# Reading a nanobody interface on a YlxM family protein

An asparagine stands out at this site, a polar residue beside a patch of leucines and tyrosines on the target's helices. The target is a YlxM family DNA-binding protein from Galactobacillus timonensis, and the binder is a nanobody of 113 residues. All structures here are models, and every binding outcome is a computed prediction, not a measurement.

Target sequence: MMLDKITANALLDYYGNLLTERQRTLCRYYFEEDLSYQEIAENEGISRTAVYDTISVSRTQLENYESVLHLYGNAQRRNALYEALDNATTDPAVKNIVNQLRKIETEGE

Starting nanobody: DVQLVESGGGLVQPGGSLRLSCAASESILSLKFIAWYRQGPGEQRELVAVITSRGRTAYADSVKGRFTISRDNAKNMVYLLMSNLRPEDTAVYYCNRDTGGPWGQGTQVTVSS

Modelled complex:
Amino acid sequence: MMLDKITANALLDYYGNLLTERQRTLCRYYFEEDLSYQEIAENEGISRTAVYDTISVSRTQLENYESVLHLYGNAQRRNALYEALDNATTDPAVKNIVNQLRKIETEGE
Amino acid sequence: DVQLVESGGGLVQPGGSLRLSCAASESILSLKFIAWYRQGPGEQRELVAVITSRGRTAYADSVKGRFTISRDNAKNMVYLLMSNLRPEDTAVYYCNRDTGGPWGQGTQVTVSS
Repeated sequence: MMLDKITANALLDYYGNLLTERQRTLCRYYFEEDLSYQEIAENEGISRTAVYDTISVSRTQLENYESVLHLYGNAQRRNALYEALDNATTDPAVKNIVNQLRKIETEGE
Repeated sequence: DVQLVESGGGLVQPGGSLRLSCAASESILSLKFIAWYRQGPGEQRELVAVITSRGRTAYADSVKGRFTISRDNAKNMVYLLMSNLRPEDTAVYYCNRDTGGPWGQGTQVTVSS
């Protein structure tokens, strides 16, 4: 559960605005704030089944966006390479370039 | 913050083409994606197309093969080329960035038979 929520939160950070506002709201309650389906249903005035269905569709959409757009997976791959470069060098000029690359990864977050 | 303004909408016959523009107030290089959405009469706003900073694209099934999203980083523009337009493409079209934000006024596309 917690590992799934870590990945889901990362996908929401990348793709959340491609979801409807309803989907985004319910997914944040569930994956980010760790509310149960019943608590979300009560908060939103809808059925528990509607909450479950919305979150399920949203999860599938997020996974599909990642399978085509690769924003999350490619960021993970780049960060691994930055770490490898940082470990492979003692040259301050190269370390500075790696730091600049890391800054680019977090811009607009 | 980056502001996005839609333009290029109009009245077009079925089968026609139209190119929408999304003009950004600042550089679009740092935006992870920009997307086009549309909202038809009495309908919810739906995703149409998305383009990432590295040029990857995705499309709603209803427009695949007919619409093309593209970007011009030097001009801070994102475009939606709409081809083979159908009456069901009639909607107000909006662009928005990866982090969201206030929706613009949009640009009306009307496909009239």

Numbering runs sequentially along each chain, with no antibody scheme applied. The asparagine is target N17, which formed hydrogen bonds with the binder's framework residue Y37 and with D98 and T99 in CDR3. CDR1 met target Y14 and L18, framework L47 met target L18 and Y65, and CDR2 covered target L18, L69, H70 and L71.

Each round made one swap in the binder and compared the result with the best design so far, called the reference.

## Round 1: V50Y

Binder V50, in CDR2, rested against target L18 and L69. Following V50Y, the complex was predicted to be less stable, and the reference stayed. The variant could not be placed reliably on the target. A tyrosine ring was probably too bulky for the space that valine filled between the leucines.

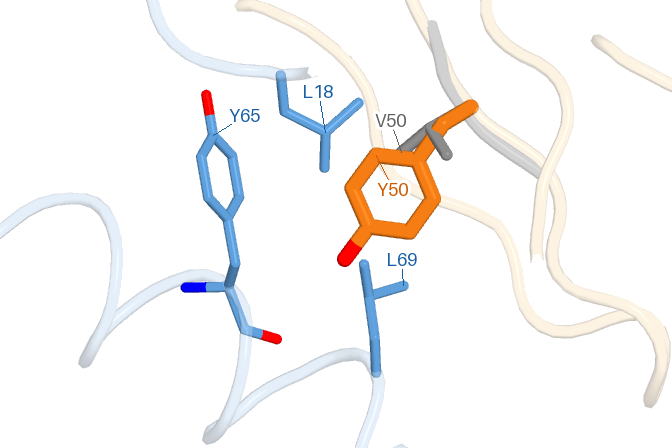
V50Y laid onto the earlier pose near target L18, Y65 and L69, with the old side chain gray, the new one orange and target residues blue. The close-ups each come from a single predicted structure, whose polar contacts are dashed; only those that persist from model to model count as bonds in the text.

## Round 2: G100N

Binder G100, in CDR3, only grazed target N17. The binder bearing G100N was predicted to stick less well than the reference and was dropped. Its position on the target was uncertain. Glycine allows tight turns and close approaches, and an added side chain may have disturbed either.

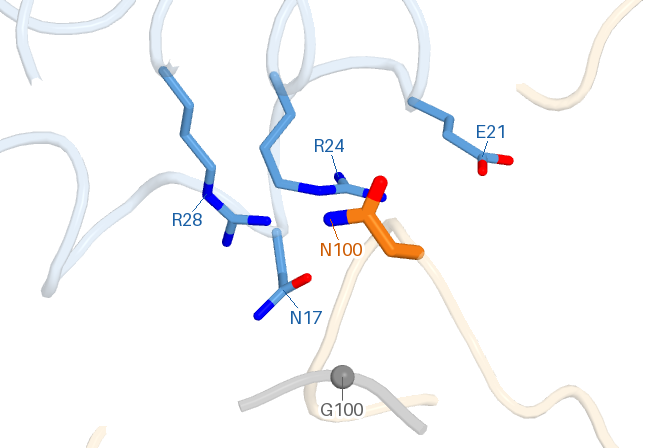
G100N laid onto the earlier pose, with target N17, E21, R24 and R28.

## Round 3: I34V

Binder I34, in CDR1, had no lasting contact with the target. The I34V variant's predicted binding was stronger, and it became the reference. Valine did not engage the target either, so the contacts leave the gain unexplained. The smaller side chain may have let neighboring binder residues settle differently.

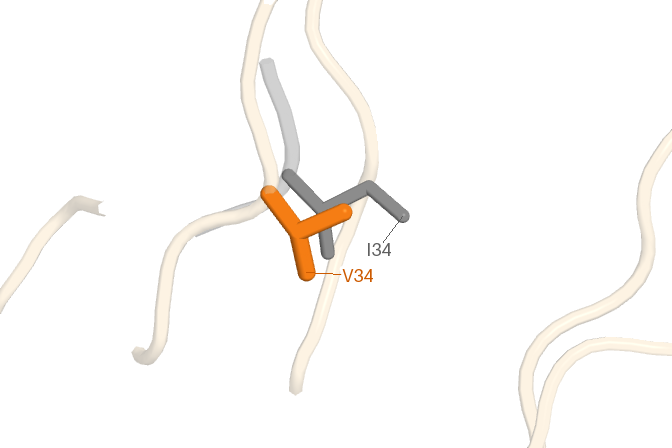
I34V, with no target residue near enough to be drawn.

## Round 4: A35S

Binder A35, in CDR1, brushed target L18. A35S decreased the predicted affinity and was not kept. Serine touched L18 just as lightly, while binder A58 gained contact with target L69 and binder F33 lost contact with target Y15. A hydroxyl may be poorly suited to a spot beside leucine, which offers it no hydrogen bond.

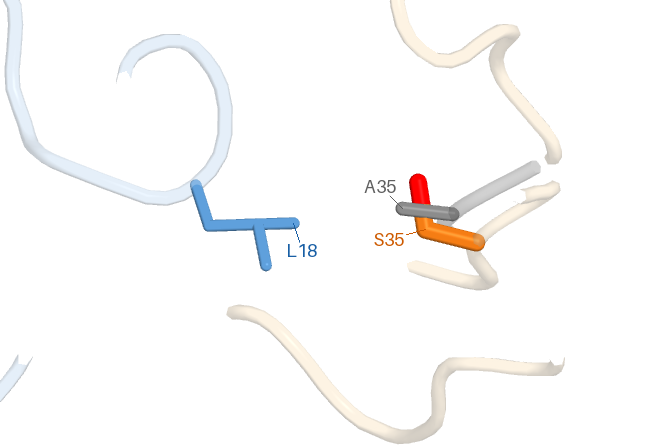
A35S beside target L18.

## Round 5: T52N

Binder T52, in CDR2, lay against target L69 and L71. Following T52N, the modelled complex was far less stable, and the swap was discarded. No dependable binding pose emerged. Threonine can present a methyl group to leucines, whereas asparagine presents a polar amide that is probably costly to bury among them.

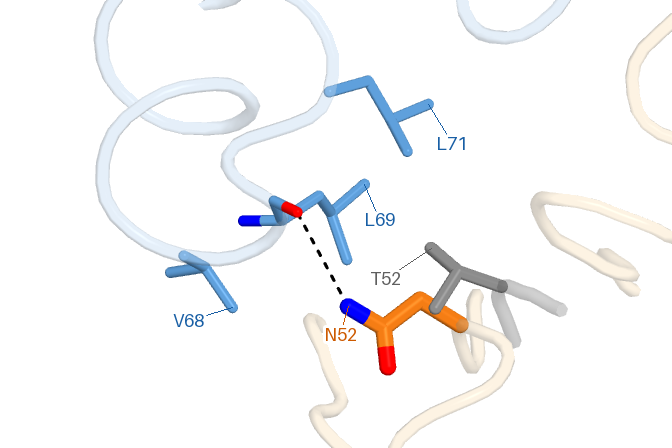
T52N with target V68, L69 and L71.

## Round 6: A58H

Binder A58, in CDR2, barely reached target V68 and L69. The binder bearing A58H was expected to stick about as well as the reference, which remained in place. Histidine leaned against target Y65. There was evidently room for a larger residue, but the cost of shielding a polar ring may have offset the new contact.

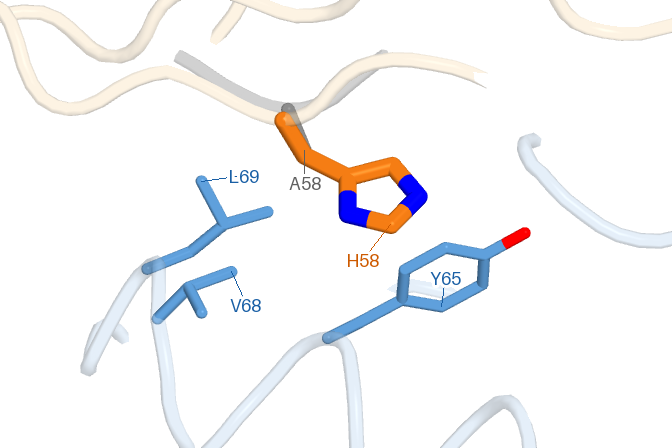
A58H with target Y65, V68 and L69.

## Round 7: T99S

Binder T99, in CDR3, formed a hydrogen bond to target N17 through its backbone. Predicted binding of the T99S variant was far weaker, so the reference held. The variant had no trustworthy pose, although serine lacks only a methyl group. Threonine's branched side chain may help hold the backbone in the shape that meets N17.

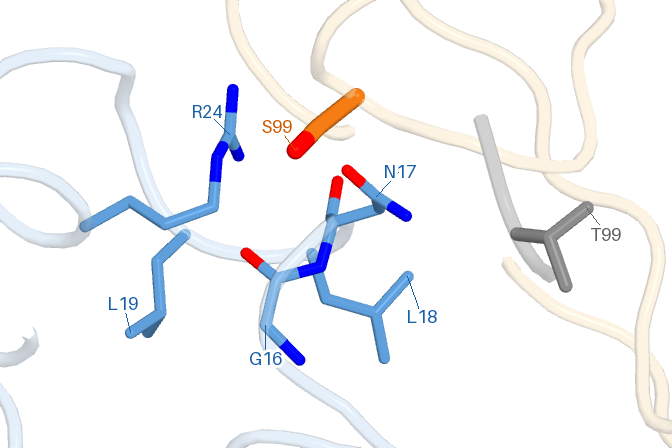
T99S laid onto the earlier pose, with target G16, N17, L18, L19 and R24.

## Round 8: A58L

The reference still had alanine at binder position 58, at the edge of target V68 and L69. A58L greatly increased the predicted affinity and joined I34V in the new reference. Leucine nestled against target Y65, V68 and L69, although binder F33 lost its contact with target Y15. The likely reason is a match in both shape and chemistry. Alanine was too short and histidine settled only against Y65, but leucine covered the patch with a nonpolar side chain.

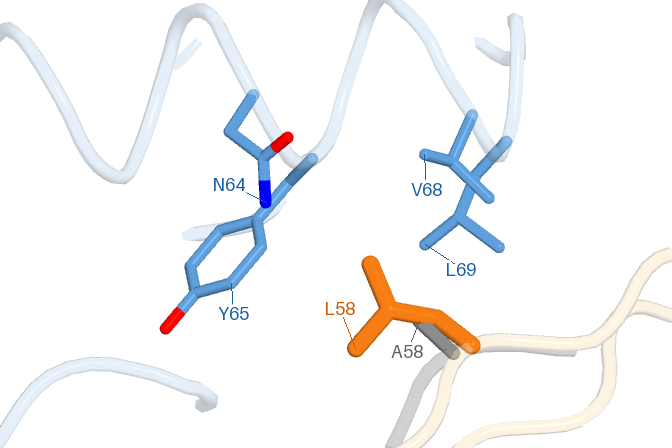
A58L with target N64, Y65, V68 and L69.

## Round 9: R54G

Binder R54, in CDR2, sat close to target R78, another positive charge. Following R54G, the complex was predicted to be more stable, and the reference became I34V/R54G/A58L. Glycine made no persistent target contact, but binder R56 gained hydrogen bonds to target H70 and the backbone of target V68. Relief of charge repulsion is a plausible cause, and added freedom in the loop may also have helped.

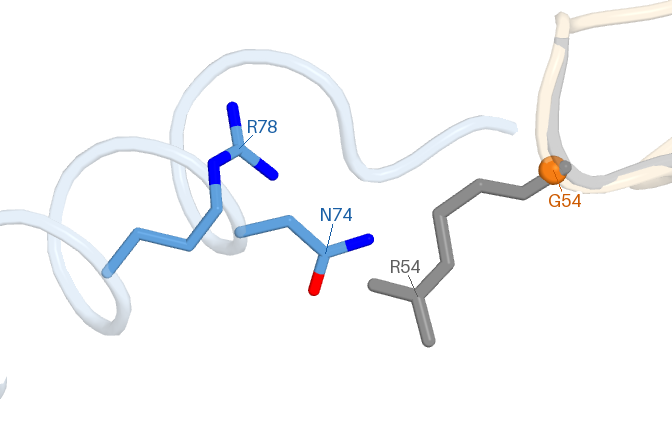
R54G with target N74 and R78.

## Round 10: T99R

Binder T99 still bonded to target N17 through its backbone. The binder bearing T99R was predicted to stick less well than the reference and was set aside.

Arginine formed a backbone-to-backbone hydrogen bond with target N17, bonded to the backbone of target L18, and lay along L18, L19 and T20. Binder F33 and D98 also came to rest against N17. However, binder Y37 and D98 lost their hydrogen bonds to N17, binder L47 left target L18, and D98 ended up near the like charge of target E21. The new contacts apparently did not repay this rearrangement. As with serine, losing threonine's branch may have unsettled the loop.

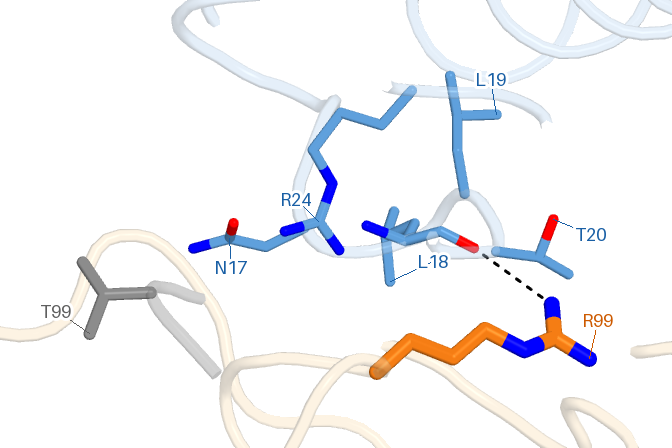
T99R with target N17, L18, L19, T20 and R24, the old binder laid onto the new pose.

## Round 11: T57I

Binder T57, in CDR2, skimmed target V68 and L69. The T57I variant's computed binding was on par with that of the reference, and the swap was not adopted. Isoleucine made the same faint contacts. Extra nonpolar surface probably helps little unless it actually reaches the target.

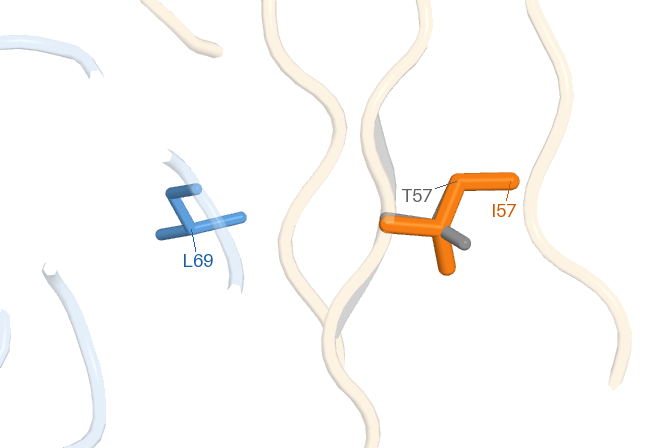
T57I near target L69.

## Round 12: K32I

Binder K32, in CDR1, lay against target Y14 and L71 in the reference. K32I lowered the predicted affinity and was rejected. Isoleucine kept the contact with L71 but lost Y14. Lysine's long hydrocarbon stem can serve as a nonpolar surface, and the shorter, branched residue probably could not span the same distance.

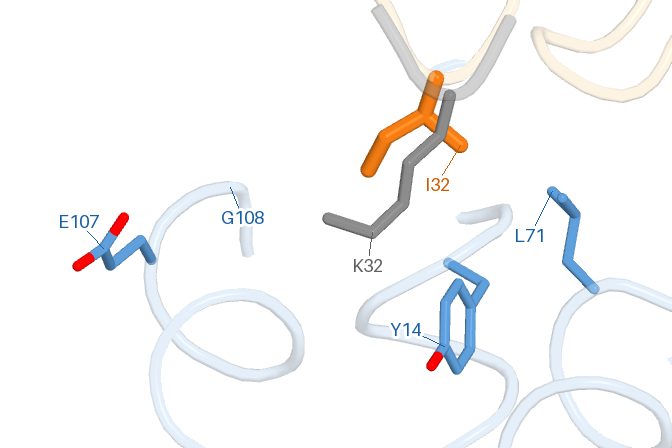
K32I with target Y14, L71, E107 and G108.

## Round 13: D98V

Binder D98, in CDR3, used its backbone to form a hydrogen bond with target N17. Following D98V, the modelled complex was far less stable, and the reference stood. The variant's placement was too uncertain for its contacts to be read. Valine offers the same backbone groups but prefers different backbone angles, so it may have reshaped the loop.

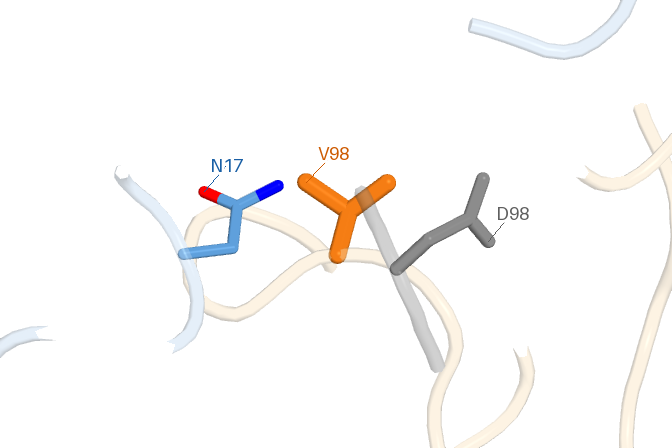
D98V beside target N17.

## Round 14: R56K

Binder R56, in CDR2, rested against target L69 and H70 and formed hydrogen bonds to H70 and the backbone of target V68. The binder bearing R56K was predicted to stick about as well as the reference, which was retained. Lysine kept only the contact with L69. The lost hydrogen bonds may have been worth little, perhaps because water could replace them.

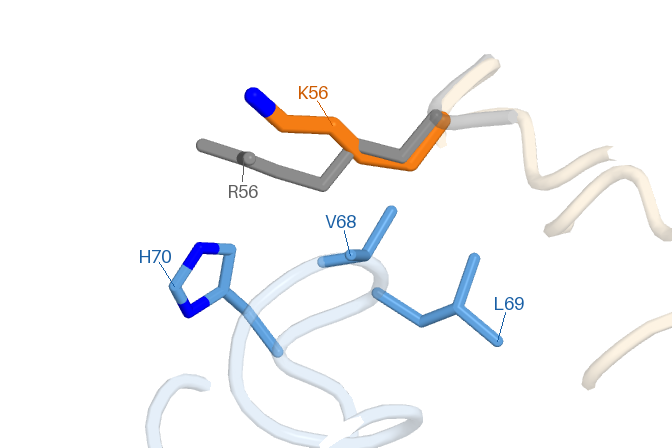
R56K with target V68, L69 and H70.

## Round 15: R56H

Binder R56, with its contacts to target V68, L69 and H70, was next replaced by histidine. Predicted binding of the R56H variant roughly matched that of the reference, so arginine stayed. Histidine lay against L69 and H70 without the hydrogen bonds. Since histidine is mostly neutral, a positive charge seemed unnecessary here.

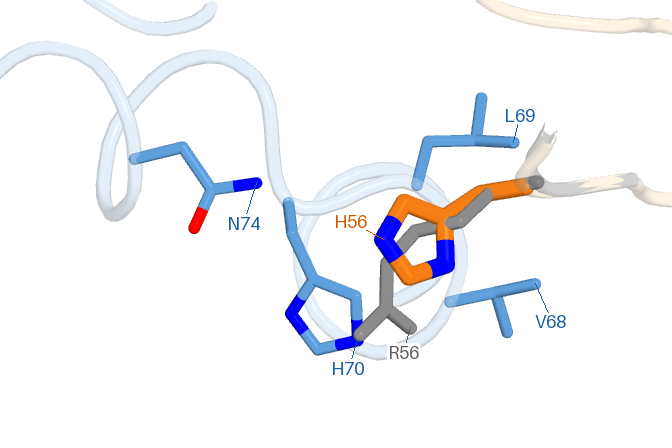
R56H with target V68, L69, H70 and N74.

## Round 16: R56S

Serine took the place of the same binder arginine beside target V68, L69 and H70. R56S left the predicted affinity essentially unaltered and was not carried forward. Serine touched only L69, a contact shared by every residue tried here. This tolerance suggests that the gain from R54G owed little to the hydrogen bonds that R56 had acquired.

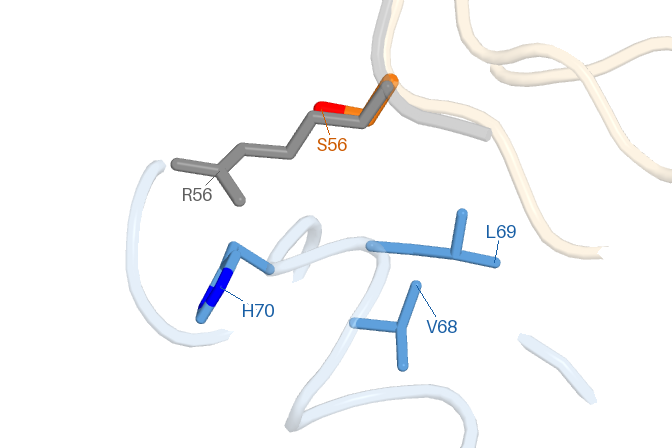
R56S with target V68, L69 and H70.

## What this target wants from a binder

The best design overall was I34V/R54G/A58L. It had a confidently modelled interface and was predicted to bind far better than the starting nanobody.

Final nanobody: DVQLVESGGGLVQPGGSLRLSCAASESILSLKFVAWYRQGPGEQRELVAVITSGGRTLYADSVKGRFTISRDNAKNMVYLLMSNLRPEDTAVYYCNRDTGGPWGQGTQVTVSS

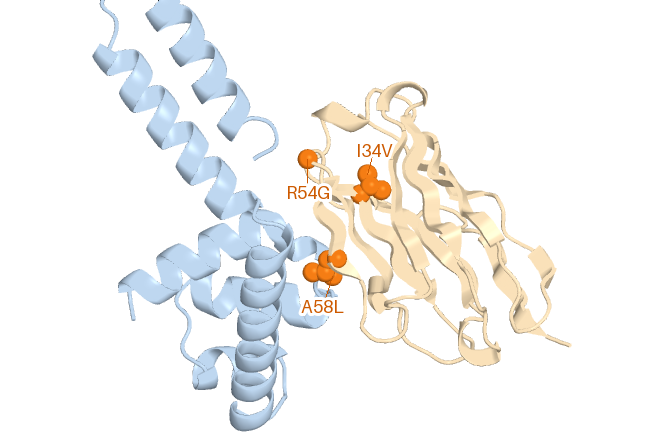
The whole final complex, with the target pale blue, the binder pale orange and the side chains that differ from the start shown as orange spheres.

The predictions favor well-fitted nonpolar contact with the target's hydrophobic patch. That means leucine at binder position 58 against target Y65, V68 and L69, compact valine at 50 against L18 and L69, threonine at 52 against L69 and L71, and long lysine at 32 reaching Y14 and L71. Binder F33 and L47 also contributed contacts, but were never varied.

Around target N17, the predictions favor keeping binder D98, T99 and G100, probably for the loop shape they support, along with the hydrogen bond from the untested Y37. They also favor valine at binder position 34, for reasons the contacts do not reveal, and glycine over arginine at 54, near target R78. Binder positions 56 and 57 tolerated the swaps tried.

The predictions argue against a bulky ring at binder position 50, added polarity at 35 or 52, and a positive charge close to target R78. They also warn against trading the hydrogen bonds around N17 for new contacts elsewhere.